The binder covers a patch of strand, helix and loop on its target, a Cupin 2 conserved barrel domain-containing protein from Bacteroidota. This surface mixes aromatic rings with charged side chains, and the partner that lies across it is a helical minibinder of 65 residues.

Target sequence: MKSTSDSVPAVRLVNSPDGTSNFEIGRIPTLKQMNTTAFWISTTTEEWEKEVHTAPRKQYVVTLKGKIRFKVSNGSTFLIEPGIILLAEDVEGEGHSWKIEEGEQWERLYIPMTDNADDFFIQDSE

Starting binder sequence: HIFSEEDLVEFLYLTAEQFKILSPEEKKAFMLVREAIQLSGDPLEAMQRNEAVVEHILEKVRANQ

Predicted complex (target, then binder):
């Protein structure tokens, strides 16, 4: 018997073949084991983070508090908030920017992925 | 080279304008070294372990002020 959803909403930041950044809407299934070397919490937002930059590595970003608007190369945006996992893999190319949409803080976990690890991301068919 | 507390603060808290002048590779190196420093129990020692990156970036941002 399933009492709750078997996946969690997620957004994947990616590079398109032309080097621009883009994003994919999808989900990550529950009960999938993921390996990481270490993870940490951050609560600060620095001025430089608001400038366009790439992800420093492929990683999950799990939001505990905050509503954050991300923007990619073509100006499209998406929201990240508790309950939506960010999978950042735009490690090259033009990068993305973000801003706090509401409130004053973004509390989040950074969870680096090990090389060649399956991220289990499933893009929505729509 | 021996880094001061003032060097540490300057490196950790680059302004948006300072960050903007960095190349893509320099931005990535900055982010990774900054993480290493912030996660360290001994930030100045962590700066020394990454001396080449820290010196390069500080020299570049100072030259553009």

On the target, W40 belongs to a strand, E47 and W48 to a helix, and E46, E51, V52, H53, T54, P56, R57 and V91 to loops. Each mutant makes one replacement in the parent sequence, meaning the best binder so far, and is judged against it. All structures and effects on binding come from computer predictions, and none has been measured.

Problem: Is replacing E with Q at position 35 of the binder likely to harm binding?

Solution: Yes, it is likely harmful. In the binder's third helix, E35 lies against the target's W40 and forms a salt bridge with its R57. Glutamine is nearly the same shape and keeps the W40 contact, but being neutral, it offers R57 only a hydrogen bond. The missing negative charge probably accounts for the loss, and E35 stays.

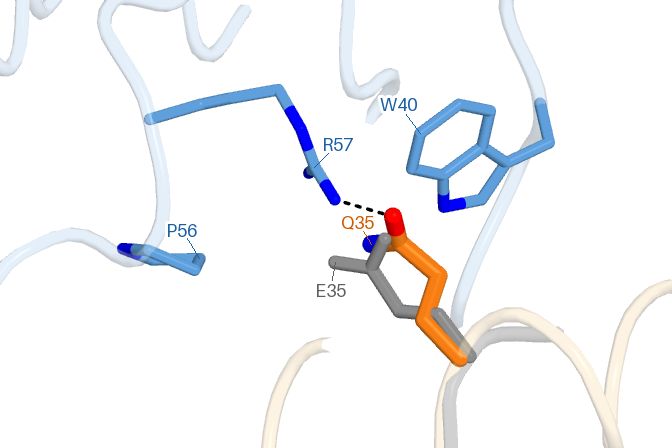
E to Q at position 35 near the target's W40, P56 and R57, with the old side chain in gray, the new one in orange and target residues in blue. Each close-up shows one of several predicted models, with close polar atoms joined by dashes; some don't hold up in repeat predictions, and the text doesn't count them.

Problem: Does changing K to M at binder position 27 leave affinity intact?

Solution: No, predicted affinity drops. Either side chain only grazes the target's V52 from the third helix, and the mutant even gains a salt bridge between the binder's K20 and the target's E51. These contacts do not explain the decline. The parent sequence keeps its lysine.

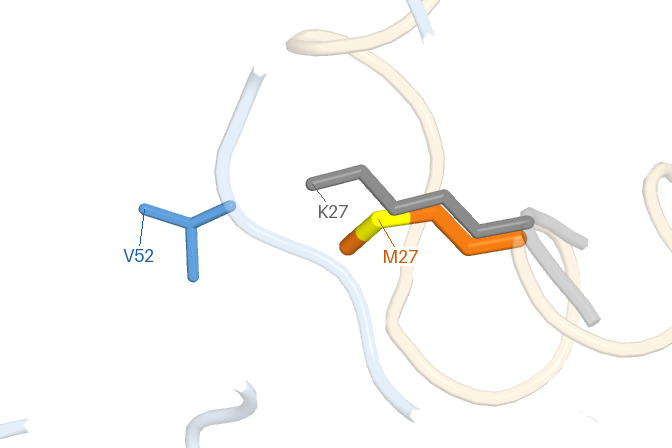
K to M at position 27, shown with the target's V52.

Problem: What consequence does A to P at binder position 16 have for binding?

Solution: Essentially none is predicted. A16, in the second helix, rests against the target's E47 and E51, and proline touches the same pair. Proline often disrupts helices, but this spot appears to accommodate its compact ring. With no gain, the replacement is not carried forward.

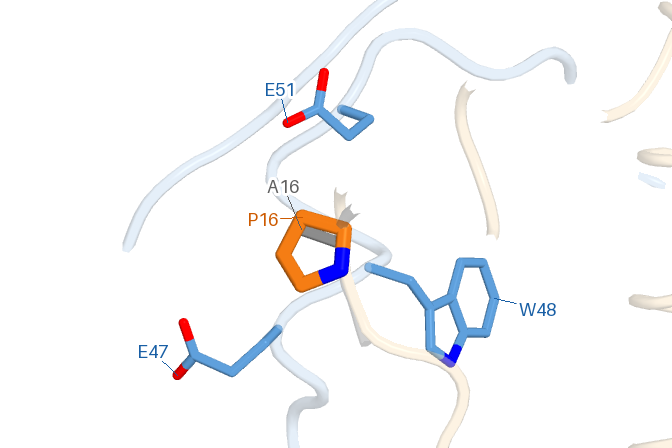
A to P at position 16, with the target's E47, W48 and E51.

Problem: Is F to G at binder position 30 likely to be harmful?

Solution: Yes, binding is expected to weaken. F30 extends from the third helix to meet the target's W48, whereas glycine has no side chain and makes no lasting contact. One turn along, the binder's R34 also loses its packing and salt bridge with the target's E46. Removing the ring probably costs nonpolar contact, and glycine's flexibility may loosen the helix too. F30 is retained.

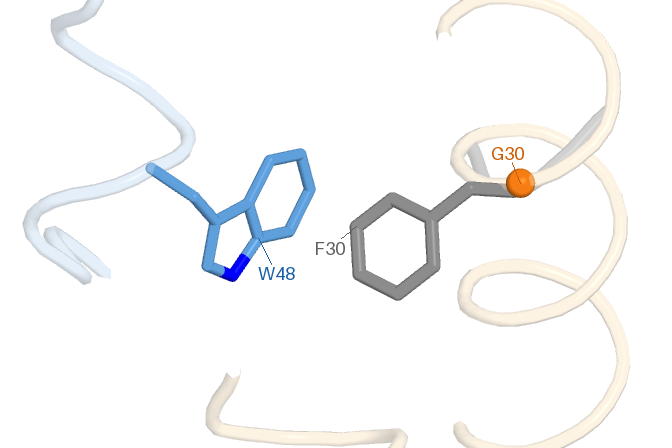
F to G at position 30, beside the target's W48.

Problem: Is affinity preserved by changing L to M at binder position 39?

Solution: Yes, modelled affinity stays about the same. Both residues reach from the third helix to the target's W40, although the binder's E35 stops packing against that tryptophan in the mutant. A flexible hydrophobic chain seems to serve as well as a branched one here. The parent sequence is unchanged.

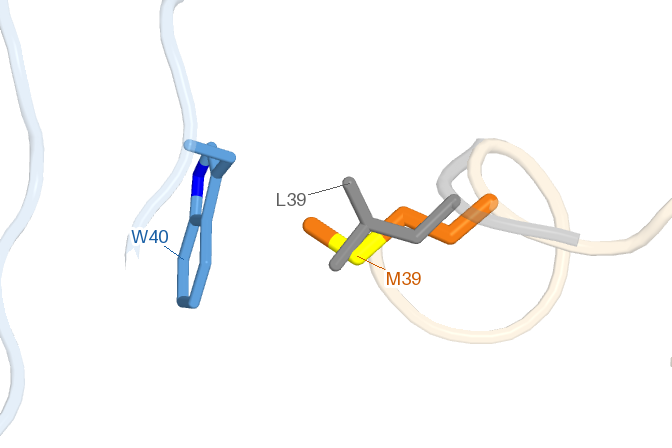
L to M at position 39, next to the target's W40.

Problem: What does replacing E with Y at binder position 35 do to binding?

Solution: Predicted binding becomes weaker. Tyrosine still lies against the target's W40, but the salt bridge to R57 disappears, as does a hydrogen bond from the binder's K28 to the backbone of the target's V91. Glutamine and tyrosine both keep W40, both lack the charge and both fare worse, which suggests that the ion pair is what makes glutamate valuable. E35 remains.

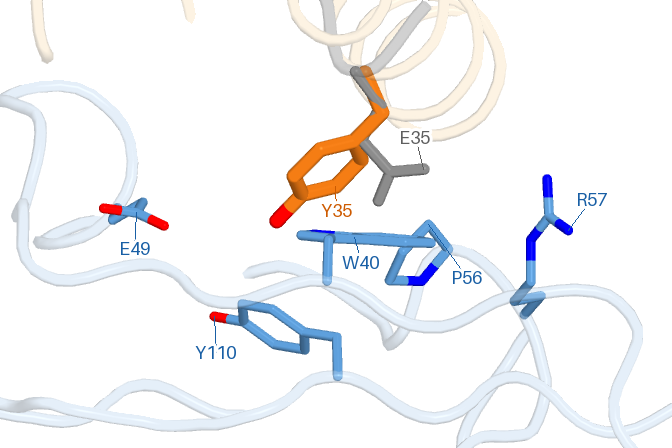
E to Y at position 35, among the target's W40, E49, P56, R57 and Y110.

Problem: Is changing F to Y at binder position 30 likely to hurt binding?

Solution: No, it is likely neutral. Tyrosine keeps the six-membered ring and its contact with the target's W48, so the added hydroxyl appears to be tolerated. The binder's M31 slips away from the target's P56 without an evident net cost. The parent sequence keeps phenylalanine.

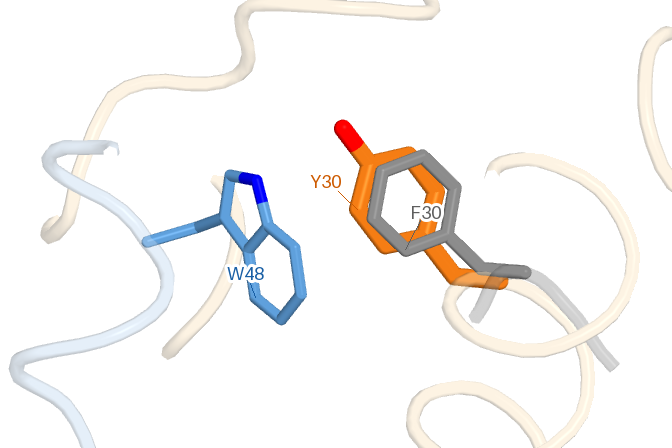
Position 30 changed from F to Y, with the target's W48.

Problem: Does Y to H at binder position 13 leave affinity as it is?

Solution: No, predicted affinity actually increases. Y13 sits in a binder loop and simply packs against the target's E46, while histidine forms a hydrogen bond with it. A ring nitrogen bearing a hydrogen is a natural partner for a carboxylate, and this pairing plausibly supplies the gain. The binder's M31 again loses touch with the target's P56, yet the design improves. This mutant becomes the parent sequence.

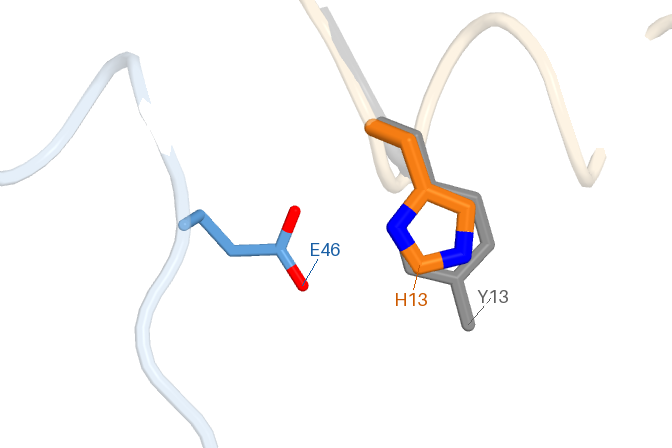
Y to H at position 13, alongside the target's E46.

Problem: What consequence does H to V at binder position 13 have for binding?

Solution: Binding is computed to become weaker. Valine is short and its side chain cannot hydrogen bond, so it merely brushes the target's E46. The binder's R34 also stops packing against that glutamate. Taken with the tyrosine comparison, this suggests that the position benefits from a well-placed hydrogen bond donor. H13 stays.

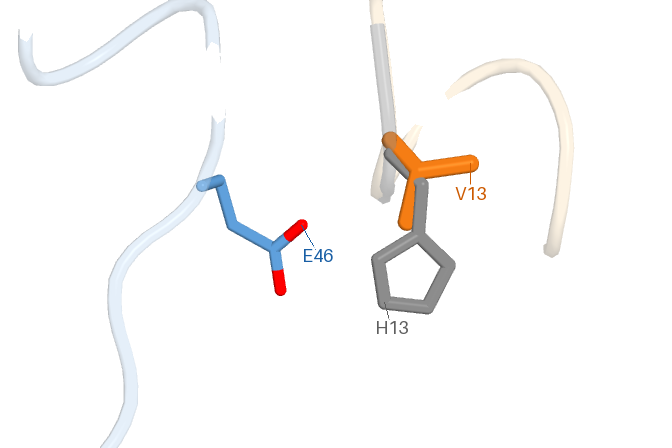
H to V at position 13, shown with the target's E46.

Problem: Is F to L at binder position 19 likely to be harmful?

Solution: Yes, and the predicted loss is large. From the second helix, F19 touches the target's W48, E51 and H53, while leucine reaches only W48. Leucine is also hydrophobic, so the likely problem is shape: it lacks the broad, flat face needed to span this part of the surface. The replacement is dropped.

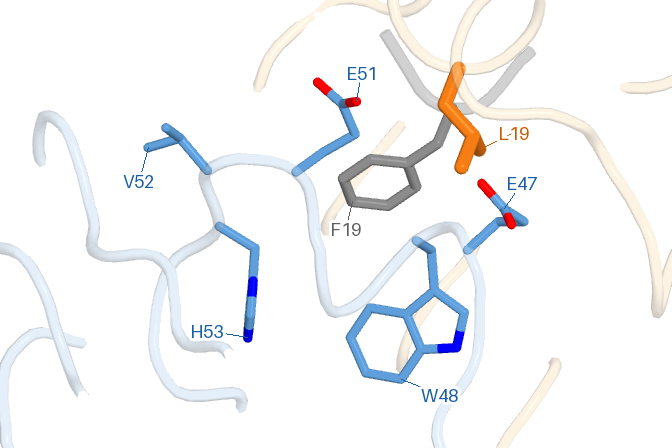
F to L at position 19, with the target's E47, W48, E51, V52 and H53.

Problem: Does replacing Q with A at binder position 38 leave affinity where it is?

Solution: No, affinity is predicted to rise. Neither residue makes a persistent contact with the target, so the interface offers no direct explanation. Alanine favors helices and might steady the third helix, which carries much of the binding surface, but that is conjecture. The parent sequence now has both H13 and A38.

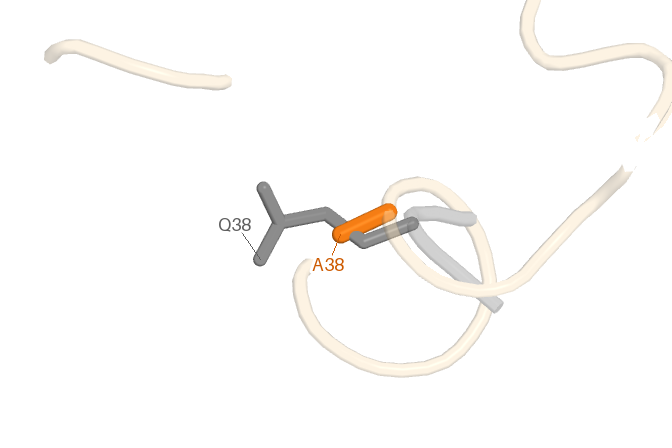
Q to A at position 38, with no target residue near enough to be drawn.

Problem: With A38 in place, what does F to L at binder position 19 do to binding?

Solution: Predicted binding again becomes much weaker. Leucine keeps the target's W48 and gives up E51 and H53. This time the binder also loses the hydrogen bond from H13 to the target's E46, the packing of R34 on that same glutamate, and the contact of K20 with the target's E51. The binder's M31 regains the target's P56, evidently without making up the difference. A large loss in both backgrounds points to F19 as an anchor, and it is kept.

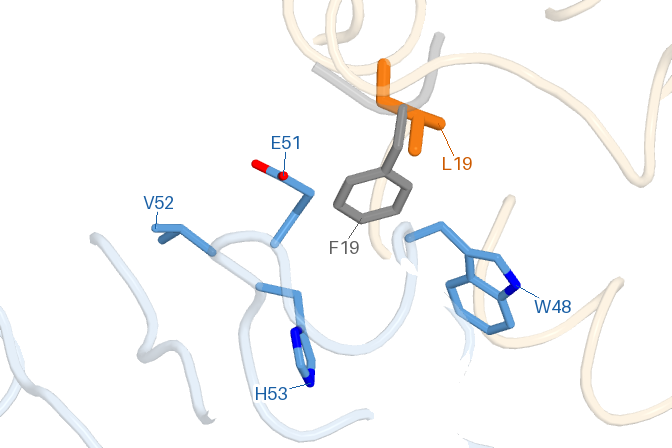
F to L at position 19 in the binder carrying A38, with the target's W48, E51, V52 and H53.

Problem: Is changing F to H at binder position 30 likely to harm binding?

Solution: Yes, it is likely harmful. Histidine still meets the target's W48, and new contacts appear elsewhere: the binder's H13 and M31 pack against the target's E46 and P56, respectively, and its K27 hydrogen bonds to the backbone of the target's V52. The binder's R34, however, no longer packs against E46. Since tyrosine is tolerated here while glycine and histidine are not, W48 seems to prefer a larger, more hydrophobic ring. F30 stays.

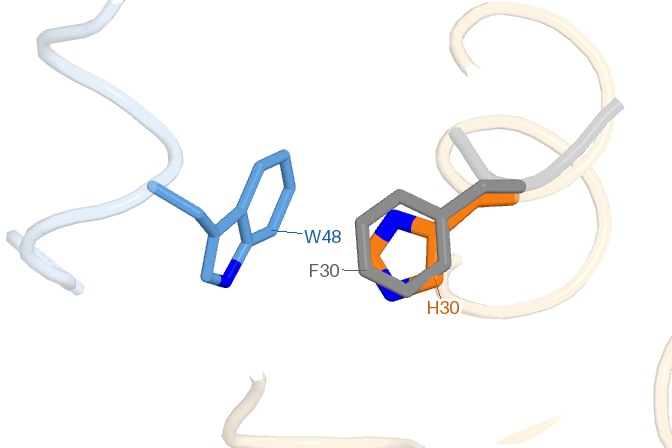
F to H at position 30, against the target's W48.

Problem: Does affinity hold up when F is replaced with Y at binder position 19?

Solution: No, modelled affinity falls, though less than with leucine. Tyrosine keeps the target's W48 and E51 but loses H53. The ring probably preserves part of the fit, while the hydroxyl may keep it from settling as phenylalanine does. A replacement tolerated at position 30 is thus costly here, and the parent sequence keeps F19.

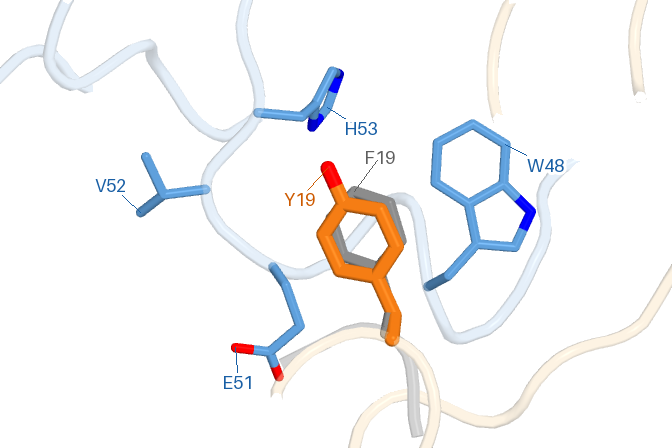
F to Y at position 19, shown with the target's W48, E51, V52 and H53.

Problem: What consequence does A to V at binder position 16 have for binding?

Solution: Binding is expected to weaken. In the current parent sequence, A16 rests on the target's E51, and valine touches E47 instead. Proline, which keeps both contacts in the earlier background, is tolerated, so added size alone is an unlikely cause. Valine's branching close to the backbone may suit this helical spot poorly. Alanine remains.

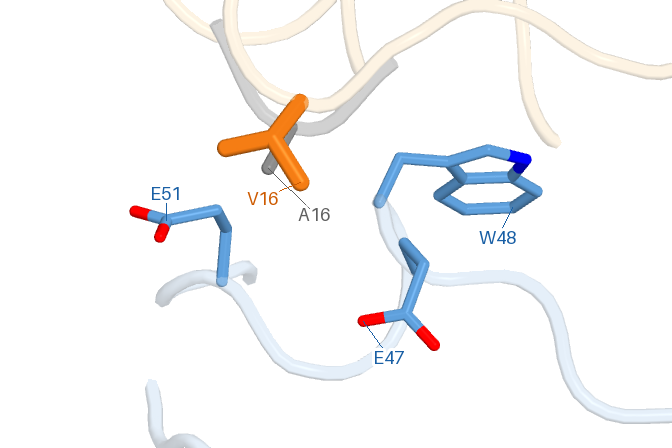
A to V at position 16, near the target's E47, W48 and E51.

Problem: Is M to S at binder position 31 likely to be harmful?

Solution: Yes, predicted binding suffers greatly. M31 stretches from the third helix across the target's W48 and H53, whereas serine touches only W48. A short, polar side chain probably leaves unfilled the space that methionine occupies between these rings. As with leucine at position 19, a large loss accompanies the loss of contact with H53. The mutant is set aside.

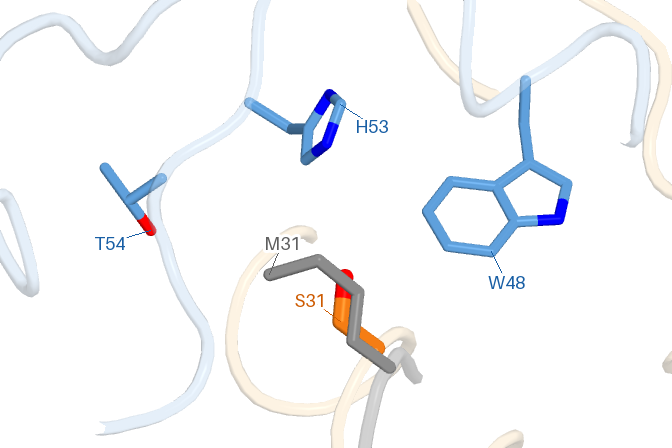
M to S at position 31, with the target's W48, H53 and T54.

The best design overall carries two replacements, Y to H at position 13 and Q to A at position 38. It is predicted to bind far better than the starting binder, and its interface is modelled with confidence.

Final binder sequence: HIFSEEDLVEFLHLTAEQFKILSPEEKKAFMLVREAIALSGDPLEAMQRNEAVVEHILEKVRANQ

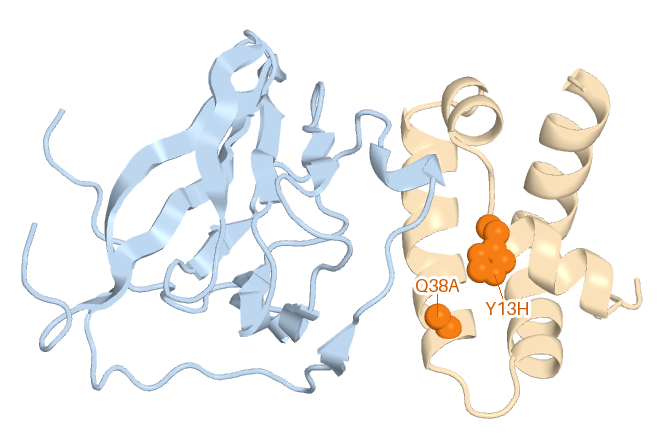
The final complex, with the target in pale blue, the binder in pale orange and the side chains that differ from the start as orange spheres.

The predictions favor, above all, a binder that covers the target's W48 and H53 with well-fitted hydrophobic side chains. That means phenylalanine at binder position 19, where it also reaches the target's E51, and a long nonpolar residue such as methionine at 31. Position 30 completes the packing on W48 and accepts phenylalanine or tyrosine, while leucine or methionine at 39 suits the target's W40.

Around this core, the predictions favor polar partners matched to the target's charges: glutamate at binder position 35 for R57, and histidine at 13 for E46. The best design also retains R34, salt-bridged to the target's E46, and K28, hydrogen bonded to the backbone of the target's V91, although neither is tested by replacement. Alanine works at 16, where proline is also tolerated, and is preferred to glutamine at 38 even without touching the target.

The changes to avoid, by these predictions, are first of all leucine at 19 and serine at 31. Tyrosine at 19, glycine or histidine at 30, valine at 13 or 16, methionine at 27 and removal of the negative charge at 35 are all expected to weaken binding as well.